Minibinder variants against a Brevibacillus DUF960 protein

The binder covers a patch of the DUF960 domain-containing protein from Brevibacillus where a helix lies beside the exposed edge of a beta sheet. The patch offers backbone groups for strand pairing, along with a mix of nonpolar and charged side chains. All structures and binding outcomes described here come from computation, and none has been measured.

Target sequence: MEARKMFSTDRYVTRGVNEVVPIELQRMLWSILEKRQVRGDQLDHLQIFELSAEWVDGEPLQKVLNRQEQPFHEEVIYVDHTENLAIGVTVWIIDSGTYSTALLPEEY

Starting minibinder, 74 residues: QVEFDLSKGSDILNVAGRNLDVSYYAEGDFAVFTVDINGKDVLFVANIYVSKDDGKLKATPSEKVLKLIAKLLQ

In the starting model, the binder strand running from V42 to N47 pairs with the target's edge strand at V76, Y78 and D80. Binder residues Y25, E27 and F30 face the target helix, while the binder's own helix rests on the target sheet. Each design below is made from the current lead and compared with it, beginning with the starting sequence.

The swaps K67E and K71H replace two lysines on the binder helix. K67 lies against target V56 and forms a salt bridge with target D57, and K71 pairs with target E54. With both swaps in place, the binder is predicted to bind worse, and the lysines stay. The model cannot place this variant reliably, so its contacts are unknown. Giving up both salt bridges and putting an acid near D57 is a likely cause, though the two swaps cannot be judged separately.

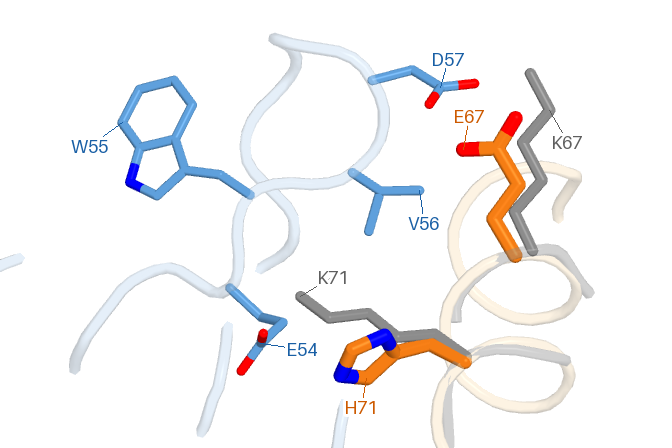
K67E and K71H laid onto the earlier pose near target E54, V56 and D57, with old side chains in gray, new ones in orange and target residues in blue. Each close-up shows one of several predicted models, with close polar atoms joined by dashes; the text counts only contacts that most of the models share.

E27D and K67R both preserve charge. Binder E27 touches target S31 and sits near the like-charged target E34, while K67 meets target V56 and D57. Modelled in the complex, this design seems no different as a binder and is not kept. D27 adds a hydrogen bond to S31 but remains near E34, and R67 keeps the salt bridge while losing V56. The unchanged pattern of charges may explain the result.

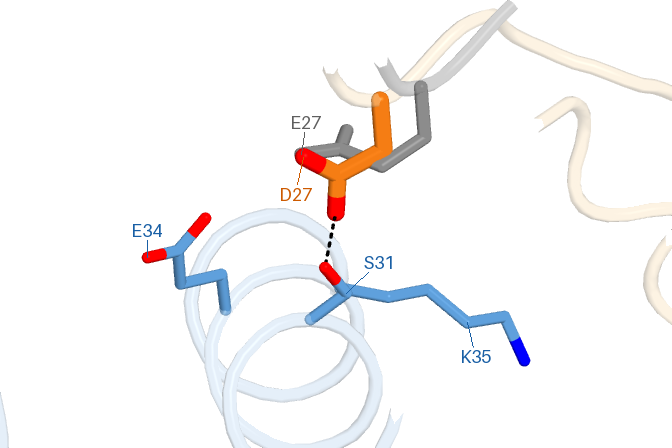
E27D beside target S31, E34 and K35.

L43M alters the binder's pairing strand, where leucine contacts target E75 and I77 and makes backbone hydrogen bonds with target V76 and Y78. Predicted affinity is about maintained, and L43 stays. Methionine keeps the I77 contact and the Y78 bond but loses the other two. The position appears to accept either nonpolar side chain.

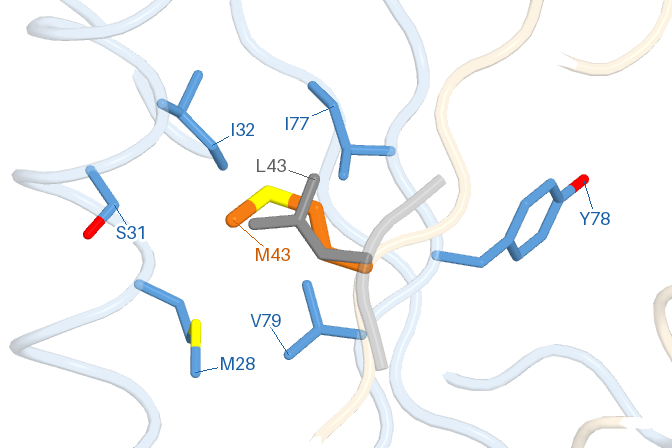
L43M, with the old binder laid onto the new pose, near target I32, I77 and Y78.

V42H replaces the neighbouring binder valine, which rests against target Y78. Expected affinity after the swap is essentially unchanged, so the current lead stands. Histidine only grazes Y78, which suggests that this side-chain contact contributes little.

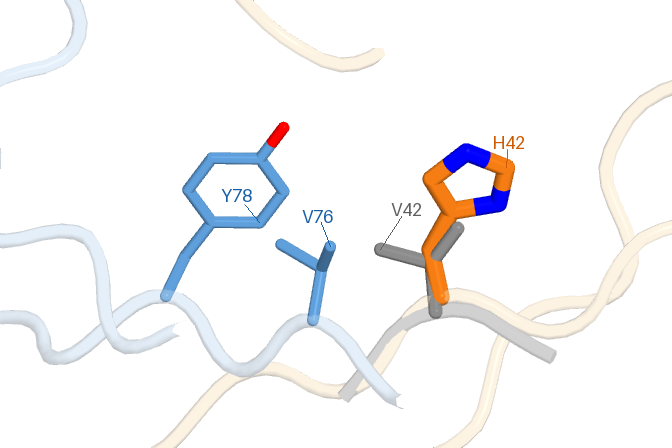
V42H beside target V76 and Y78.

F30L and V45A shrink two binder residues that both touch target M28 and H81, with V45 also reaching target V79. The computed interface is about as good as that of the current lead, and neither swap is kept. Both smaller side chains contact only M28, while the backbone at position 45 still bonds to target Y78 and D80. The lost packing on V79 and H81 seems dispensable.

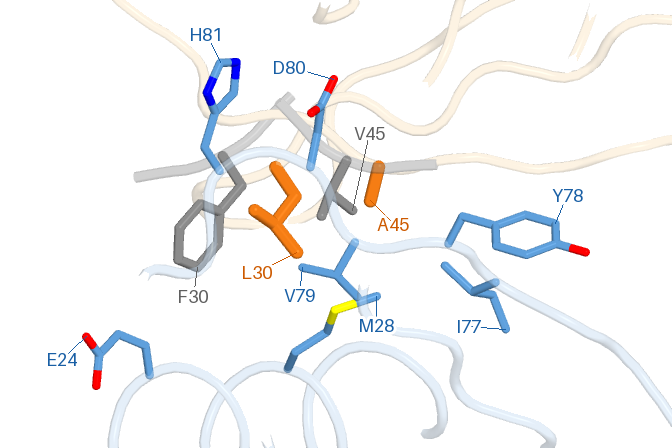
F30L and V45A near target M28, V79 and H81.

S62L changes the loop just before the binder helix, where serine hydrogen bonds to target D80 through both backbone and side chain. With leucine there, the binder is predicted to bind worse, and S62 is retained. No dependable bound structure emerges. Leucine has no hydroxyl to offer and would put nonpolar bulk beside a carboxylate, which probably accounts for the loss.

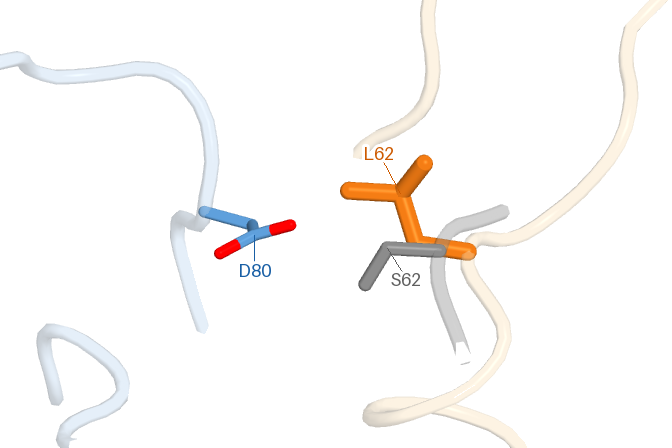
S62L beside target D80.

V45M lengthens the side chain on the pairing strand that contacts target M28, V79 and H81. Modelled with the target, this design appears to be a far stronger binder, and it becomes the current lead. Methionine keeps M28 and the backbone bonds but trades V79 and H81 for target I32 and I77. Its long, flexible side chain plausibly fills nonpolar space between the target's helix and sheet that valine and alanine cannot reach. Elsewhere, the backbone of binder T60 gains a hydrogen bond to H81, which may also contribute.

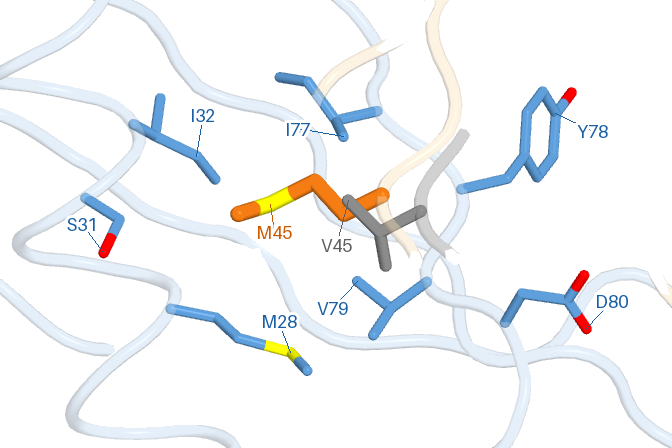
V45M among target M28, I32, I77 and V79.

R18K and V65F come together in the next design. Binder R18 has no consistent contact with the target, whereas V65, on the binder helix, sits against target L61 and D80. Predicted affinity worsens, and both swaps are dropped. K18 likewise makes no lasting contact, and F65 touches D80 but loses L61. A new salt bridge from binder D29 to target R27 does not make up the difference. The ring may be too bulky for this spot, although V65F is not tested alone.

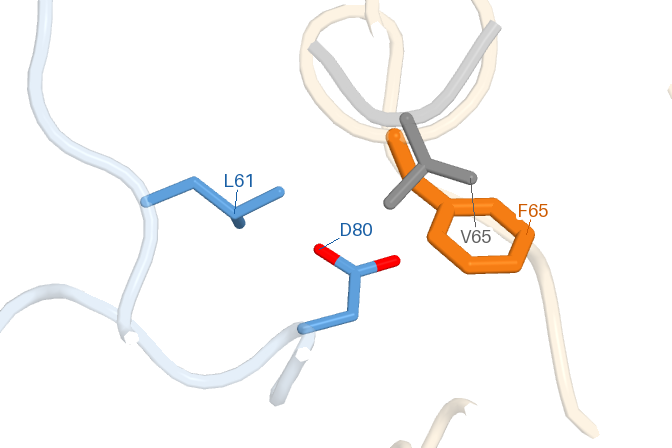
V65F beside target L61 and D80.

L68T puts a smaller, polar residue on the binder helix, where leucine touches target E54, V56 and Y78. Computed affinity is reduced, so L68 stays. Threonine contacts target L61 and Y78 but no longer E54 or V56, and the bond from binder T60 to target H81 disappears. A hydroxyl probably suits this largely nonpolar patch poorly, and threonine is also less favorable in a helix than leucine.

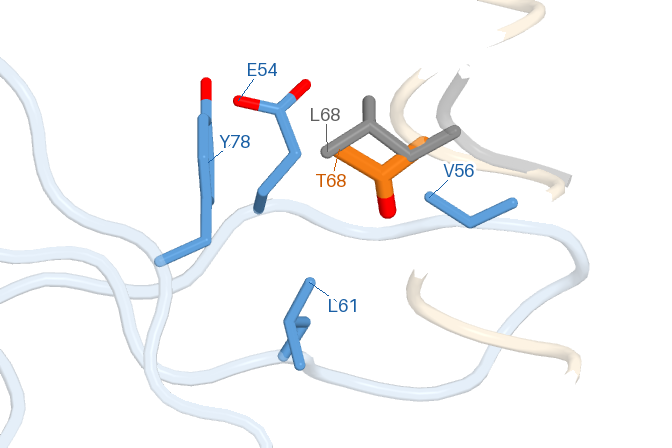
L68T near target E54, V56, L61 and Y78.

K64Q removes a charge near the start of the binder helix. The lysine lies along target E59 and hydrogen bonds to the backbone of target P60. The modelled interface is about equal to that of the current lead, which remains in place. Glutamine bonds to the backbone of both residues and touches target V56 and L61, so donating a hydrogen bond may matter more here than carrying a charge.

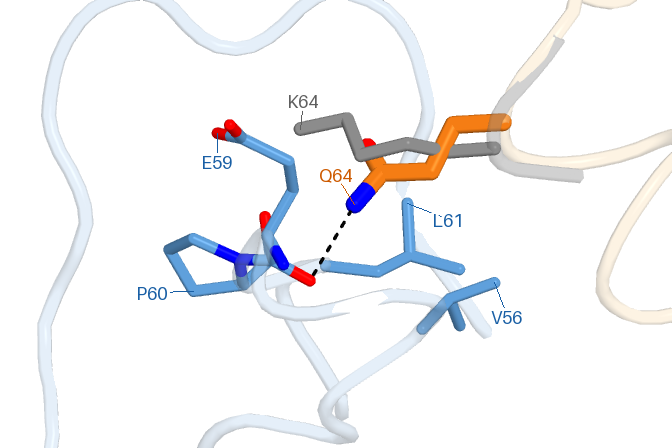
K64Q near target V56, E59, P60 and L61.

F44D places an acid in the pairing strand, replacing a ring that leans on target Y78. With this swap, the binder is predicted to bind far worse, and F44 is kept. The bound arrangement is too uncertain to read contacts from. Aspartate would remove nonpolar cover from Y78 and risk burying a charge, and it is a poor strand former, so several effects may add up.

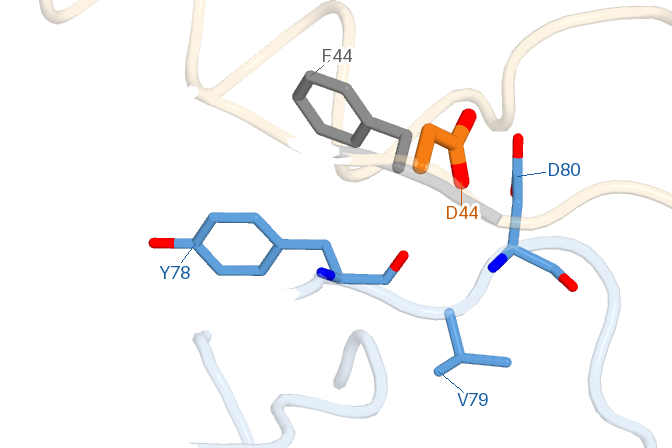
F44D laid onto the earlier pose near target Y78, V79 and D80.

E27I replaces the binder glutamate that, in the current lead, touches target S31 and the similarly negative E34. The modelled variant appears to be a stronger binder and takes over as the current lead. Isoleucine keeps both contacts and adds target K35. Relief of charge repulsion is a likely reason, consistent with the lack of gain in the earlier design carrying aspartate here. Isoleucine also suits a strand and can lie against the carbon portions of charged side chains.

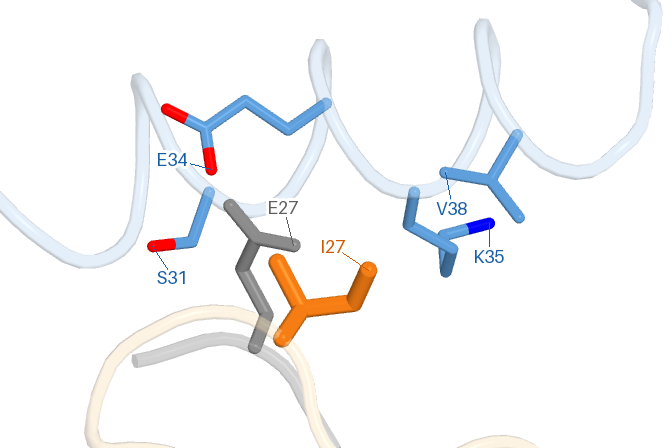
E27I beside target S31, E34 and K35.

Y25E and P61F alter separate binder strands. Y25 rests on target K35, and P61 only brushes target D80 and H81. Predicted affinity improves greatly, and both swaps are carried forward. E25 forms a salt bridge with K35, F61 remains at the fringe of D80 and H81, and the neighbouring binder T60 gains a further hydrogen bond to H81. The new charge pair is the most direct explanation, but replacing proline could also help by freeing the backbone near T60, so neither swap can take sole credit.

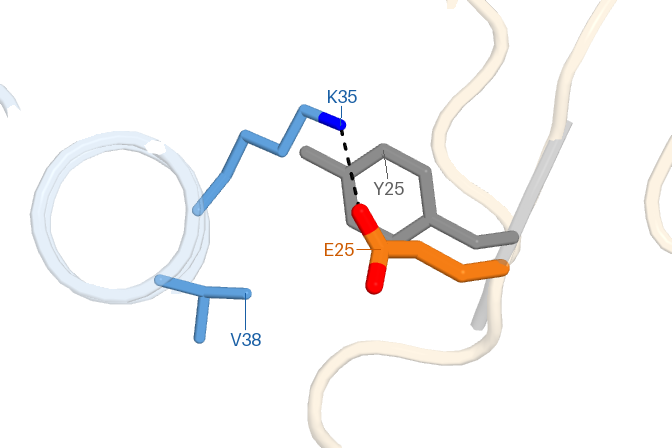
Y25E beside target K35 and V38.

F30N and L68V trim two nonpolar binder residues. F30 now spreads over target E24, R27, M28 and S31, while L68 contacts target E54, V56 and Y78. Expected affinity is about unchanged, and the design is set aside. N30 touches only M28, and V68 sits on target V56, L61 and Y78. Valine is close to threonine in shape, so the earlier loss with L68T may reflect polarity more than size, though the two designs differ elsewhere too.

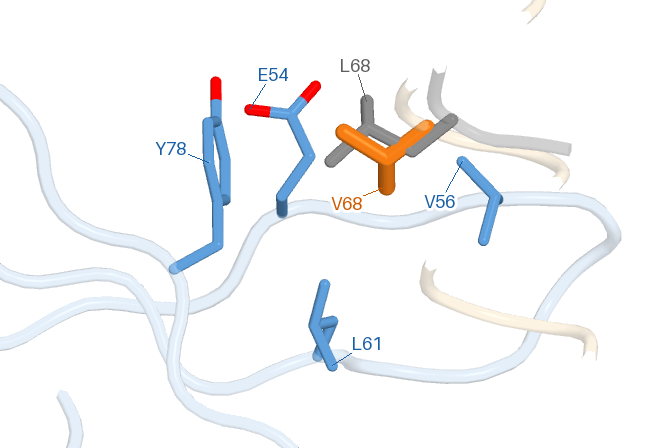
L68V near target E54, V56, L61 and Y78.

V42W puts a large ring where the binder's valine meets target Y78. The computed interface is roughly level with that of the current lead, so valine stays. Tryptophan contacts the same tyrosine and finds no other partner. Together with V42H, this suggests a permissive position where extra bulk earns little.

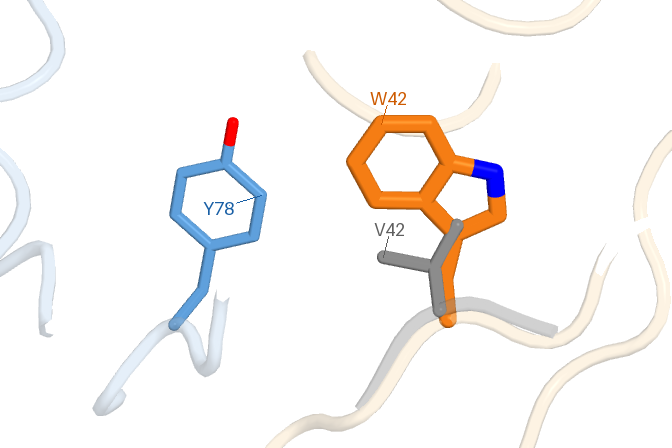
V42W beside target Y78.

F44W enlarges the binder ring that also lies against target Y78. With tryptophan in place, the binder is predicted to bind about the same, and the swap is not adopted. W44 preserves the Y78 contact. Set beside F44D, this points to a need for a large nonpolar side chain, which either ring supplies.

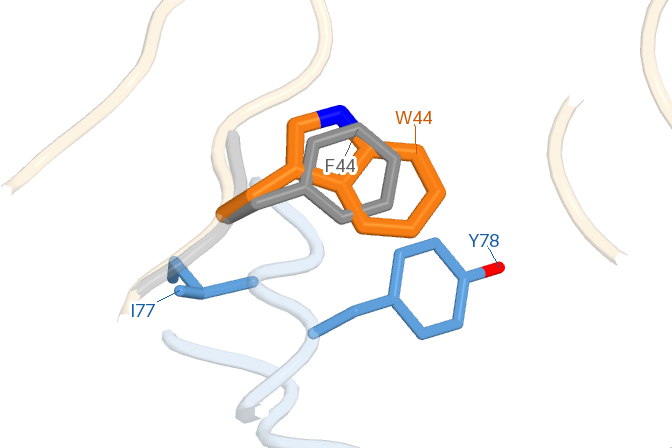
F44W beside target I77 and Y78.

F30N is then paired with M45V. Binder F30 covers target E24, R27, M28 and S31, and M45 reaches target M28, I32 and I77. Modelled in the complex, this design seems no different as a binder, and the current lead stands. V45 keeps M28 and its backbone bonds but loses I32 and I77. N30 touches M28 and S31, and both N30 and the backbone of binder I27 hydrogen bond to S31. Given the large earlier effect of V45M, the contacts do not fully explain this result. The new bonds may compensate, or methionine may matter less once positions 25, 27 and 61 have changed.

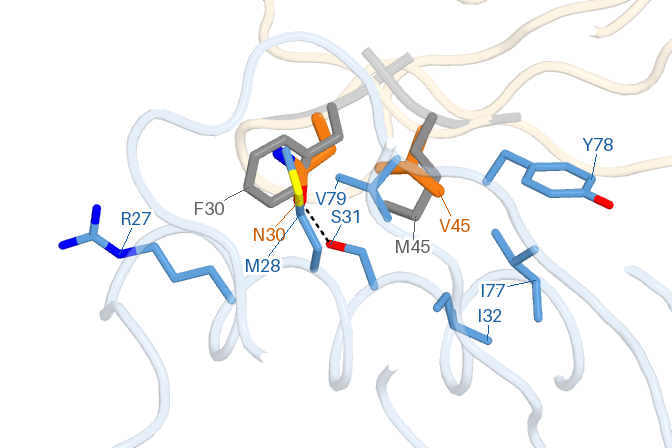
F30N and M45V near target M28, S31, I32 and I77.

The best design overall carries Y25E, E27I, V45M and P61F. It is predicted to bind far better than the start, and its interface is modelled with confidence.

Final sequence: QVEFDLSKGSDILNVAGRNLDVSYEAIGDFAVFTVDINGKDVLFMANIYVSKDDGKLKATFSEKVLKLIAKLLQ

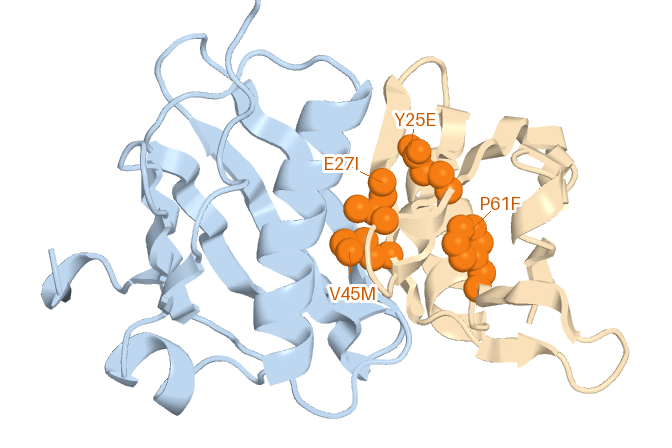
The whole final complex, with the target in pale blue, the binder in pale orange and the side chains that differ from the start as orange spheres.

Against this target, the predictions favor a binder strand that pairs with the backbone of target Y78 and D80 and carries an aromatic side chain at position 44. Methionine at binder position 45 is favored for its reach toward target I32 and I77, although valine does as well in a later design with N30. Facing the target helix, the preferred binder has an uncharged, nonpolar residue at 27 near target E34 and an acid at 25 opposite target K35, the latter tested only together with F61.

Over the target sheet, the predictions favor a binder with serine at 62 to bond with target D80, a hydrogen bond donor at 64, a compact nonpolar residue at 65, an aliphatic one at 68, and positive charges at 67 and 71 opposite target D57 and E54. Binder positions 30, 42 and 43 tolerate the swaps tried. The changes to avoid are an acid at 44 above all, acids facing the target's own acids, a greasy side chain at 62, a polar one at 68 and probably a bulky ring at 65.